Antibody mutants against a flavodoxin domain-containing protein

The binder, an antibody Fv, covered a largely acidic surface of helices, loops and neighbouring strands on a flavodoxin domain-containing protein from Gelidibacter japonicus. All structures and changes in binding came from computation, not measurement.

Target sequence: MTKALVVYASFTGTTKEIAEILAADLREHQVEVLIRECTEVYPAEYLENDICVMATYTYGSDGALPEEAEDFFYDLQEVDLTGKIFGVLGVGRSDLR

Starting heavy and light chains: VH: QVQLVQSGAEVKKPGASVKVSCKASGYTFTHYYIHWVRQAPGQGLEWMGETYARSGRTTYNEKFKGKATMTRDTSTSTAYMELSSLRSEDTAVYYCTIRDVLTPGLKYWGQGTLVTVSS VL: DIVMTQTPLSLSVTPGQPASISCRSSQSLVKDNYPYFLEWYLQKPGQSPKLLIYKVSNRESGVPDRFSGSGSGTDFTLKISRVEAEDVGVYYCFQTYQKPHTFGQGTKLEIK

Structure prediction before any mutation:
Amino acid sequence: MTKALVVYASFTGTTKEIAEILAADLREHQVEVLIRECTEVYPAEYLENDICVMATYTYGSDGALPEEAEDFFYDLQEVDLTGKIFGVLGVGRSDLR
Amino acid sequence: QVQLVQSGAEVKKPGASVKVSCKASGYTFTHYYIHWVRQAPGQGLEWMGETYARSGRTTYNEKFKGKATMTRDTSTSTAYMELSSLRSEDTAVYYCTIRDVLTPGLKYWGQGTLVTVSS
Amino acid sequence: DIVMTQTPLSLSVTPGQPASISCRSSQSLVKDNYPYFLEWYLQKPGQSPKLLIYKVSNRESGVPDRFSGSGSGTDFTLKISRVEAEDVGVYYCFQTYQKPHTFGQGTKLEIK
């Protein structure tokens, strides 16, 4: 069975809600999905999955990432995701000034 | 070879503070989380918190918030834990230990630092 | 907080005989059969703890193959197929499923 790991970084819960919507859609397509907050998961866990998603929010006009998401992305550079489907979802917070 | 060398034993009076150091060698310091683990005399192990070495981001066990302050200095490959407002129940061996940022497991441990709080 | 309960708390074993240590968590540590979050440590007399097993069943480098881990959900086991004198010490299970991370209370292994 196809396996997916959706990792999210959320300060307000909106990104978690988006991750849950994606997971529900994947499950309707017979995908086994695990959702984890980025500080509660190891980057190498993506290697146990076929579909790898990082959902994060951004803020400011430059699309800045929260610190924990930046840390996770930095570490993820050491993980060989060759042959995996990897995607990043961004939720903008341009209405926060 | 990865090594963690901790500062020496400390004897303190109630109300004082202490800063325990943990110097890493043999690996790139920023590829680790530094964890602190407490062991009171004759007792088991208790996780206190962790620091991501690259950024300094720290997560505390709530039990130790306000008691412990965990920091690090990447230029010296050294982690620190400061204990404030010491009480007799803070008497314990304090270990530093590290985990690779990618995978689980506290692979390398310091030798431990005994902190004794006595009047 | 997840409570980790070890049984037995003390174990006396004749050299060459097997030993088994149980660790039970107050909550499941495995979601969707991903057993990432349970580790075993040995603290020999007068020494720092040492990692034996990570991710339930993976032996750390340098750990003899007489040590094995198994389990899922809330129930985990460390087995020593043939106990040797160097295996004396206190064994701890450790969960990293959620923070705060927590140890079991320890199992002291002694030689008869």
């Amino acid at each position: 069975m196809t396996k997916a790991l959706v990792v999210y970084a959320s300060f307000t819960g909106t990104t978690k809600e988006i991750a849950e919507i994606l997971a529900a859609d994947l499950r309707e397509h017979q995908v086994e999905v695990l959702i984890r907050e980025c500080t509660e998961v190891y980057p190498a866990e993506y290697l146990e999955n076929d579909i790898c998603v990082m959902a994060t929010y951004t803020y400011g006009s430059d699309g800045a990432l929260p610190e924990e998401a930046e840390d996770f992305f930095y570490d993820l550079q050491e993980v060989d995701l060759t042959g995996k489907i990897f995607g990043v979802l961004g939720v903008g917070r341009s209405d926060l000034r | 070879q990865v090594q963690l060398v901790q500062s020496g034993a400390e004897v303190k009076k109630p109300g004082a503070s202490v800063k325990v150091s943990c110097k890493a060698s043999g690996y790139t310091f920023t590829h680790y989380y530094i964890h602190w683990v407490r062991q009171a005399p004759g007792q088991g192990l208790e996780w206190m918190g962790e620091t991501y070495a690259r950024s300094g981001r720290t997560t505390y066990n709530e039990k130790f918030k306000g008691k412990a302050t965990m920091t690090r200095d990447t230029s010296t490959s050294t982690a620190y834990m400061e204990l404030s407002s010491l009480r007799s129940e803070d008497t314990a061996v304090y270990y530093c230990t590290i985990r690779d940022v990618l995978t689980p497991g506290l692979k390398y441990w310091g030798q431990g630092t005994l902190v004794t709080v006595s009047s | 907080d997840i409570v980790m309960t070890q049984t037995p708390l003390s174990l006396s074993v004749t050299p060459g005989q097997p030993a088994s240590i149980s660790c039970r968590s107050s909550q499941s540590l495995v979601k969707d059969n991903y057993p990432y979050f349970l580790e075993w440590y040995l603290q020999k007399p007068g020494q720092s703890p040492k990692l034996l097993i990570y991710k339930v069943s993976n032996r750390e480098s340098g750990v003899p193959d007489r040590f094995s881990g198994s389990g899922s959900g809330t129930d985990f086991t460390l087995k020593i197929s043939r106990v040797e004198a160097e295996d004396v010490g206190v064994y701890y299970c450790f969960q990293t499923y959620q923070k705060p991370h927590t140890f079991g209370q320890g199992t002291k292994l002694e030689i008869k």

Numbering runs sequentially along each chain, and binder residues are marked heavy or light. Each mutant was made from, and compared with, the best design so far, called the template.

1. With valine in place of heavy Ser55 and threonine in place of light Tyr36, the mutant was expected to be a much weaker binder. It could not be placed reliably on the target. The serine had hydrogen-bonded to target Glu67 and Asp71, which valine's side chain cannot do, and the tyrosine had rested against target Glu45 and Glu48. Either loss may have mattered.

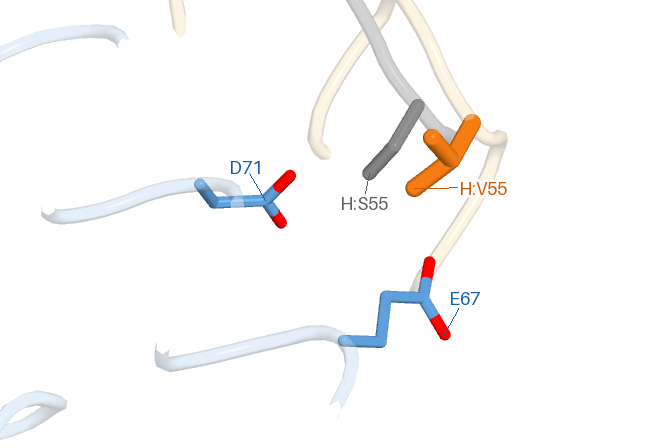
Valine in place of heavy Ser55, laid onto the template's pose near target Glu67 and Asp71, with the old side chain gray, the new one orange and target residues blue. These views use one predicted model apiece and draw its polar contacts as dashes; the description keeps to bonds found in a majority of the models.

2. Alanine in place of heavy Arg54, with asparagine in place of light Tyr34, was expected to give a far weaker binder. No dependable pose emerged. The arginine had formed a salt bridge with target Asp71 and touched Tyr74, while the tyrosine had lain against target Lys3 and Leu34 and hydrogen-bonded to Asn49. Both replacements had less reach.

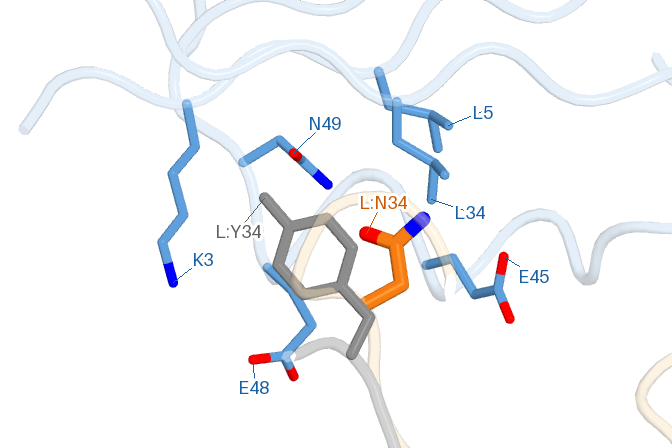
Asparagine in place of light Tyr34, overlaid on the template's pose near target Lys3, Leu34 and Asn49.

3. Methionine in place of heavy Ile34 and threonine in place of heavy Val101 made an expected much weaker binder. Its position on the target was uncertain. The isoleucine had made no lasting target contact, and the valine had leaned on target Asp75. Threonine is about valine's size, so the contacts offered little explanation.

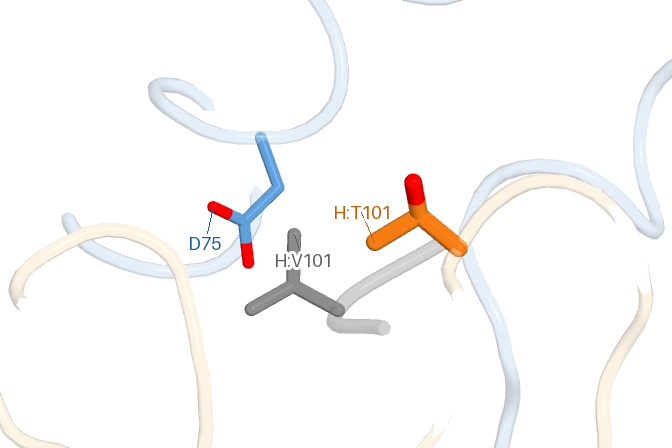
Threonine in place of heavy Val101, overlaid on the template's pose beside target Asp75.

4. Glutamine in place of light Tyr34 was expected to produce a far weaker binder. The complex could not be modelled with confidence. Glutamine can hydrogen-bond, but like the earlier asparagine it lacks a ring, suggesting that tyrosine's broad contact with target Lys3 and Leu34 was important.

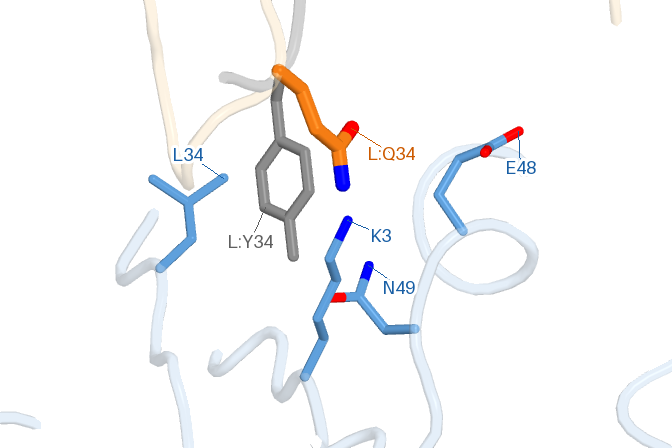
Glutamine in place of light Tyr34, overlaid on the template's pose near target Lys3, Leu34 and Asn49.

5. The mutant with aspartate in place of heavy Leu102 and threonine in place of light Tyr97 was expected to be a much weaker binder. It found no convincing pose. The leucine had nestled among target Pro43, Asp75, Glu78 and Val79, where aspartate would probably be repelled and poorly hydrated. The tyrosine's contact with target Arg36 may also have counted.

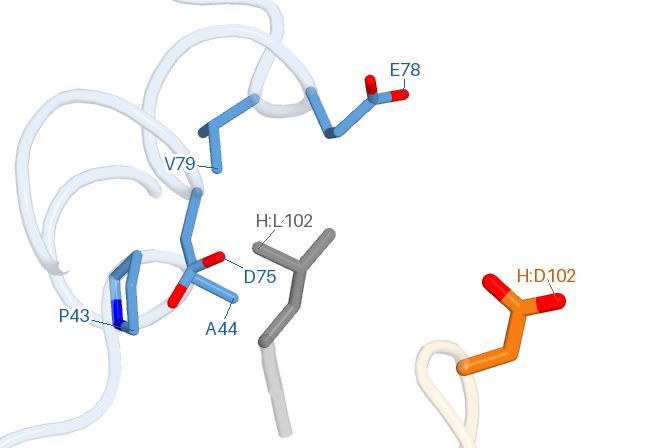
Aspartate in place of heavy Leu102, overlaid on the template's pose among target Pro43, Asp75, Glu78 and Val79.

6. Serine in place of light Phe37 came with histidine in place of light Tyr97, and a far weaker binder was expected. Placement was again unreliable. Both original rings had touched target Arg36, and the phenylalanine had also met Tyr42 and Glu45. The smaller pair plausibly left this patch underfilled.

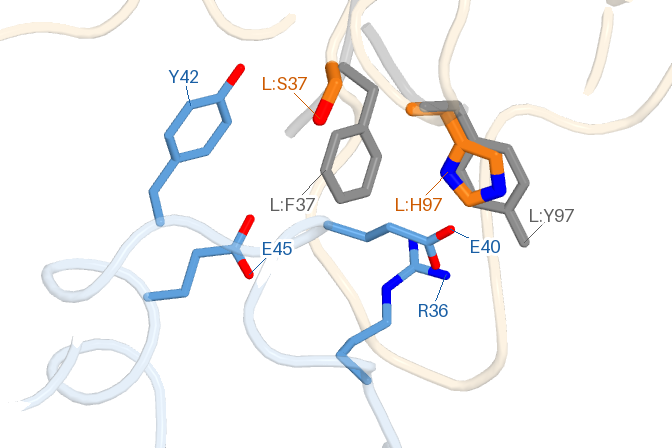
Serine and histidine in place of light Phe37 and Tyr97, overlaid on the template's pose near target Arg36, Tyr42 and Glu45.

7. With arginine in place of heavy Tyr52, the mutant was expected to be a stronger binder. Arginine kept the tyrosine's contact with target Asp71 and turned its hydrogen bond to Asp75 into a salt bridge, so positive charge apparently suited this acidic helix. Light Asn33 and Lys99 also gained backbone hydrogen bonds to target Lys3 and Glu40, respectively. This mutant became the template.

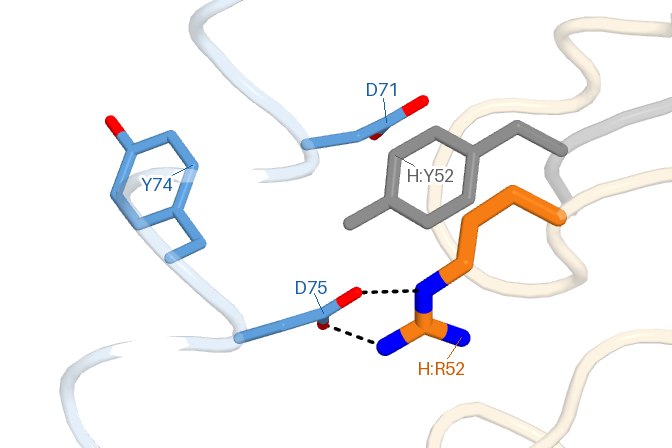
Arginine in place of heavy Tyr52, with target Asp71, Tyr74 and Asp75.

8. Valine in place of light Pro35 and serine in place of light Thr96 gave an expected binder of about equal strength. In the template, the proline had only grazed target Lys3, and the threonine Arg36 and Glu40. Neither replacement held a contact, and light His101 left target Tyr42, apparently at little cost. The template was kept.

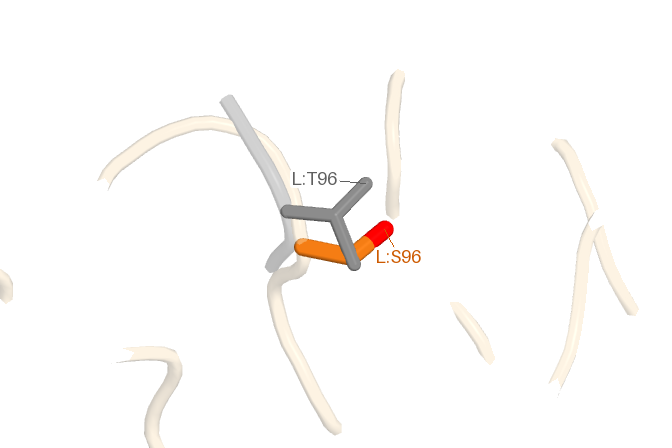
Serine in place of light Thr96, with no target residue near enough to draw.

9. Arginine in place of heavy Tyr33, with asparagine in place of light Gln98, was expected to make a much weaker binder. The tyrosine had touched target Tyr42 and hydrogen-bonded to Asp75. Arginine kept the first contact, formed a salt bridge with Asp75 and bonded to the target's Val41 backbone, while light position 98 stayed marginal. These gains left the outcome unexplained, although heavy Glu50 lost its hydrogen bond to target Tyr42 and light Phe37 its contact with Glu45.

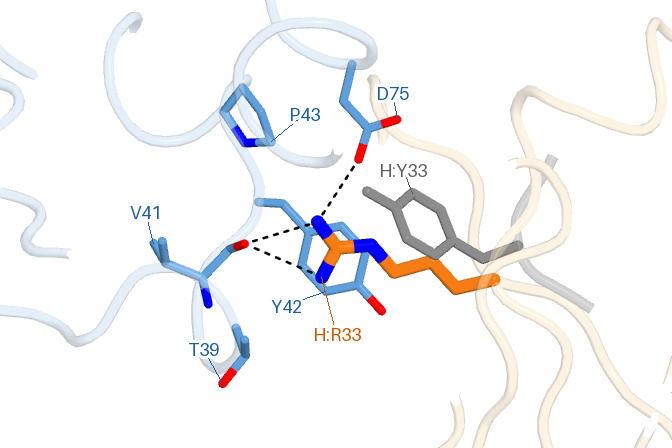
Arginine in place of heavy Tyr33, with target Val41, Tyr42 and Asp75.

10. For lysine in place of heavy Tyr33 and arginine in place of light Lys55, the expectation was a far weaker binder. No trustworthy pose resulted. The first mutation removed the ring beside target Tyr42. The second kept the charge that had paired with target Glu48, though its bulkier tip may have fitted differently.

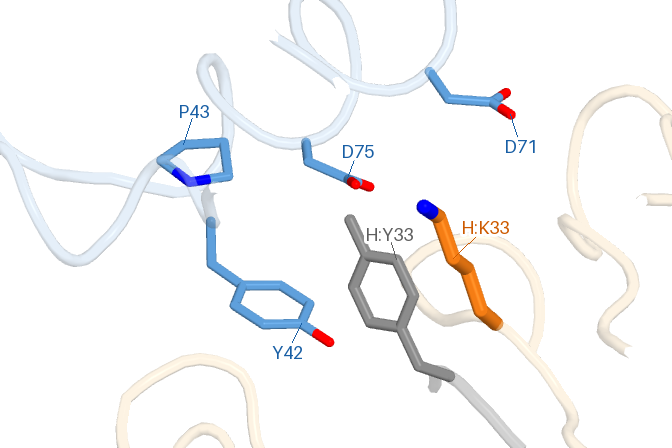
Lysine in place of heavy Tyr33, with target Tyr42, Asp71 and Asp75.

11. Leucine in place of heavy Glu50 was expected to yield a much weaker binder. The glutamate had hydrogen-bonded to target Tyr42, whereas leucine made no lasting contact. The pose shifted, separating heavy Leu102 from target Val79 and light His101 from Tyr42. A nonpolar side chain seemed ill suited here.

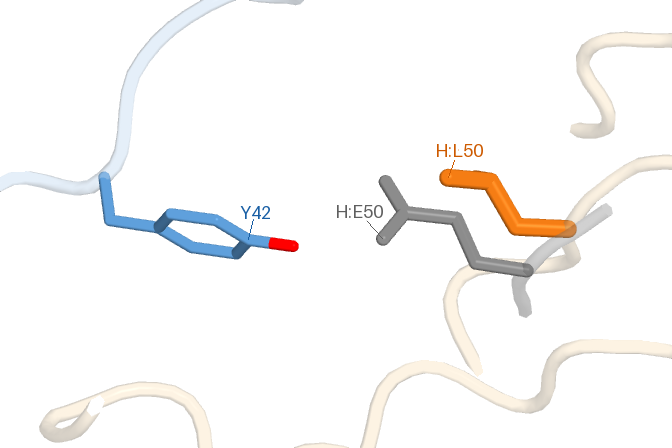
Leucine in place of heavy Glu50, with target Tyr42.

12. Carrying valine in place of light Pro35 and proline in place of light His101, this mutant was expected to be a weaker binder. Neither new residue held on to the target. The valine had been tolerated in mutant 8, so suspicion fell on the new proline. Histidine's contact with target Tyr42 had vanished there too, making altered loop shape the likelier cause.

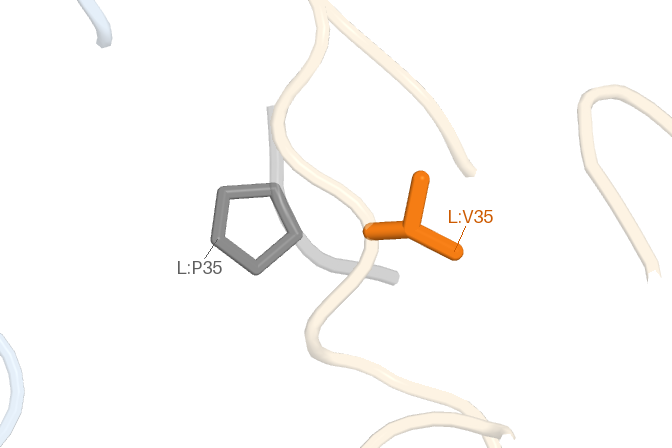
Valine in place of light Pro35, with the old binder laid onto the new pose and no target residue near enough to draw.

13. A weaker binder was expected from methionine in place of heavy Glu50. Like leucine, it gave up the hydrogen bond to target Tyr42 without replacing it, and heavy Tyr33 also left that ring. The milder setback may have reflected methionine's greater flexibility.

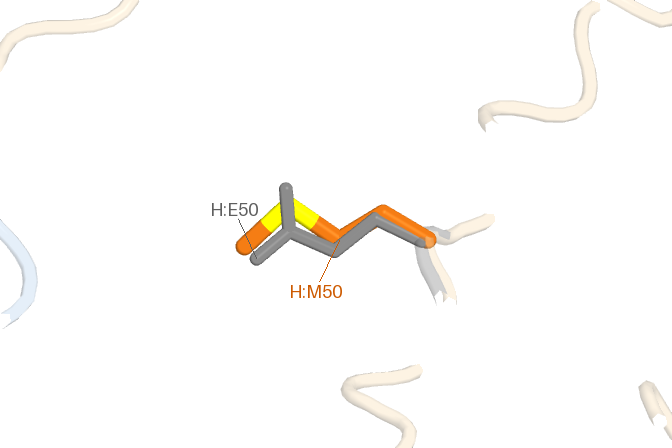
Methionine in place of heavy Glu50, with the old binder laid onto the new pose and no target residue near enough to draw.

14. Phenylalanine in place of light Tyr97 made an expected weaker binder. The tyrosine had lain against target Arg36 and formed a backbone hydrogen bond with it, but phenylalanine only brushed Arg36 and Glu40. Since only a hydroxyl was removed, that group may have helped seat the loop indirectly.

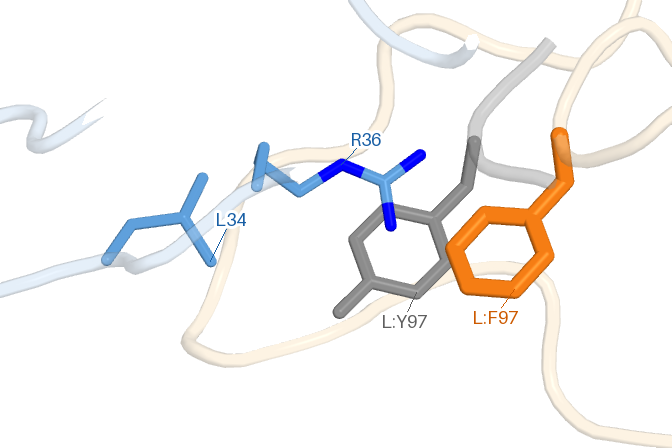
Phenylalanine in place of light Tyr97, with target Leu34 and Arg36.

15. With glutamine in place of heavy Tyr33 and aspartate in place of light Pro35, a much weaker binder was expected. Its pose was unresolved. Glutamine removed the ring beside target Tyr42 and Asp75, while aspartate added negative charge facing a largely acidic surface. Every replacement of heavy Tyr33 had fared badly, though always alongside another mutation.

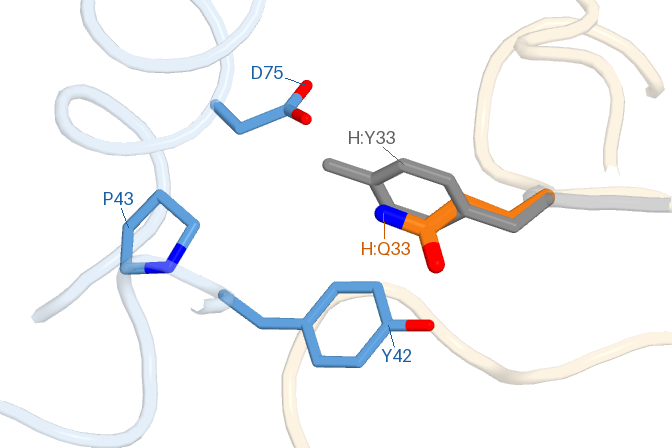
Glutamine in place of heavy Tyr33, overlaid on the template's pose near target Tyr42, Pro43 and Asp75.

16. Glycine in place of light Asp32, with tyrosine in place of light Phe37, was expected to give a stronger binder. In the template, the phenylalanine had touched target Leu34 and Glu45. Tyrosine lay against target Arg36, Tyr42 and Glu45 and hydrogen-bonded to both charged residues. Glycine, like aspartate, only skimmed target Glu32, but removed a like charge, so either mutation could have helped. Heavy Leu102 regained a backbone hydrogen bond with target Ala44. Heavy Tyr33 and Glu50 lost their target contacts, suggesting that those contacts alone did not explain their sensitivity. Both mutations were kept.

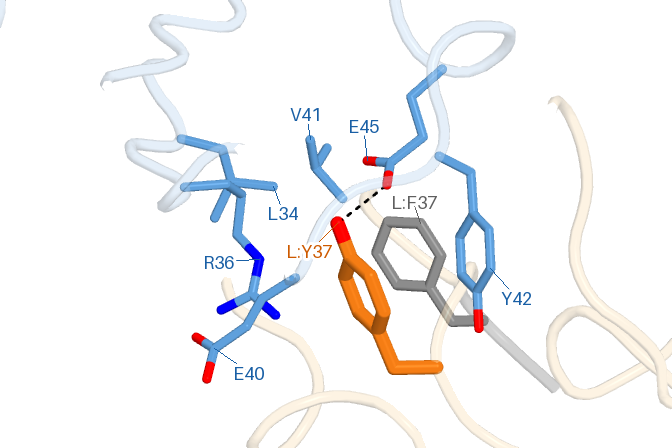
Tyrosine in place of light Phe37, with target Arg36, Tyr42 and Glu45.

Mutant 16 was the best design, carrying heavy Arg52, light Gly32 and light Tyr37. It was expected to be a much stronger binder than the starting design, with moderate confidence in its modelled interface.

Final heavy and light chains: VH: QVQLVQSGAEVKKPGASVKVSCKASGYTFTHYYIHWVRQAPGQGLEWMGETRARSGRTTYNEKFKGKATMTRDTSTSTAYMELSSLRSEDTAVYYCTIRDVLTPGLKYWGQGTLVTVSS VL: DIVMTQTPLSLSVTPGQPASISCRSSQSLVKGNYPYYLEWYLQKPGQSPKLLIYKVSNRESGVPDRFSGSGSGTDFTLKISRVEAEDVGVYYCFQTYQKPHTFGQGTKLEIK

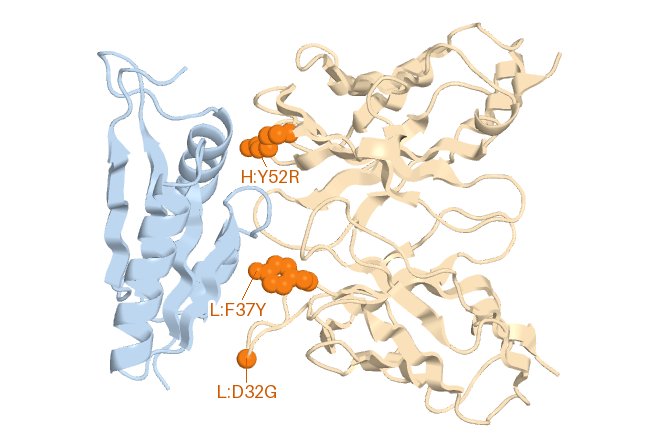
The final complex, with the target pale blue, the binder pale orange and side chains that differ from the start as orange spheres.

The predictions favored positive and hydrogen-bonding side chains along the target's Glu67 to Asp75 stretch, supplied by heavy Arg52, Arg54, Ser55 and Arg57, with light Lys55 meeting target Glu48. Nonpolar heavy Leu102 occupied the patch between target Pro43 and Val79. Tyrosines suited the rest: light Tyr34 over target Lys3 and Leu34, light Tyr36 by Glu45 and Glu48, and light Tyr37 and Tyr97 around Arg36.

Single mutations argued against glutamine at light 34, phenylalanine at light 97 and nonpolar residues at heavy 50. Paired mutations cautioned, less directly, against shrinking the other contact rings, placing an acid at heavy 102 or replacing heavy Tyr33, even with a positive residue that could reach the target's acids.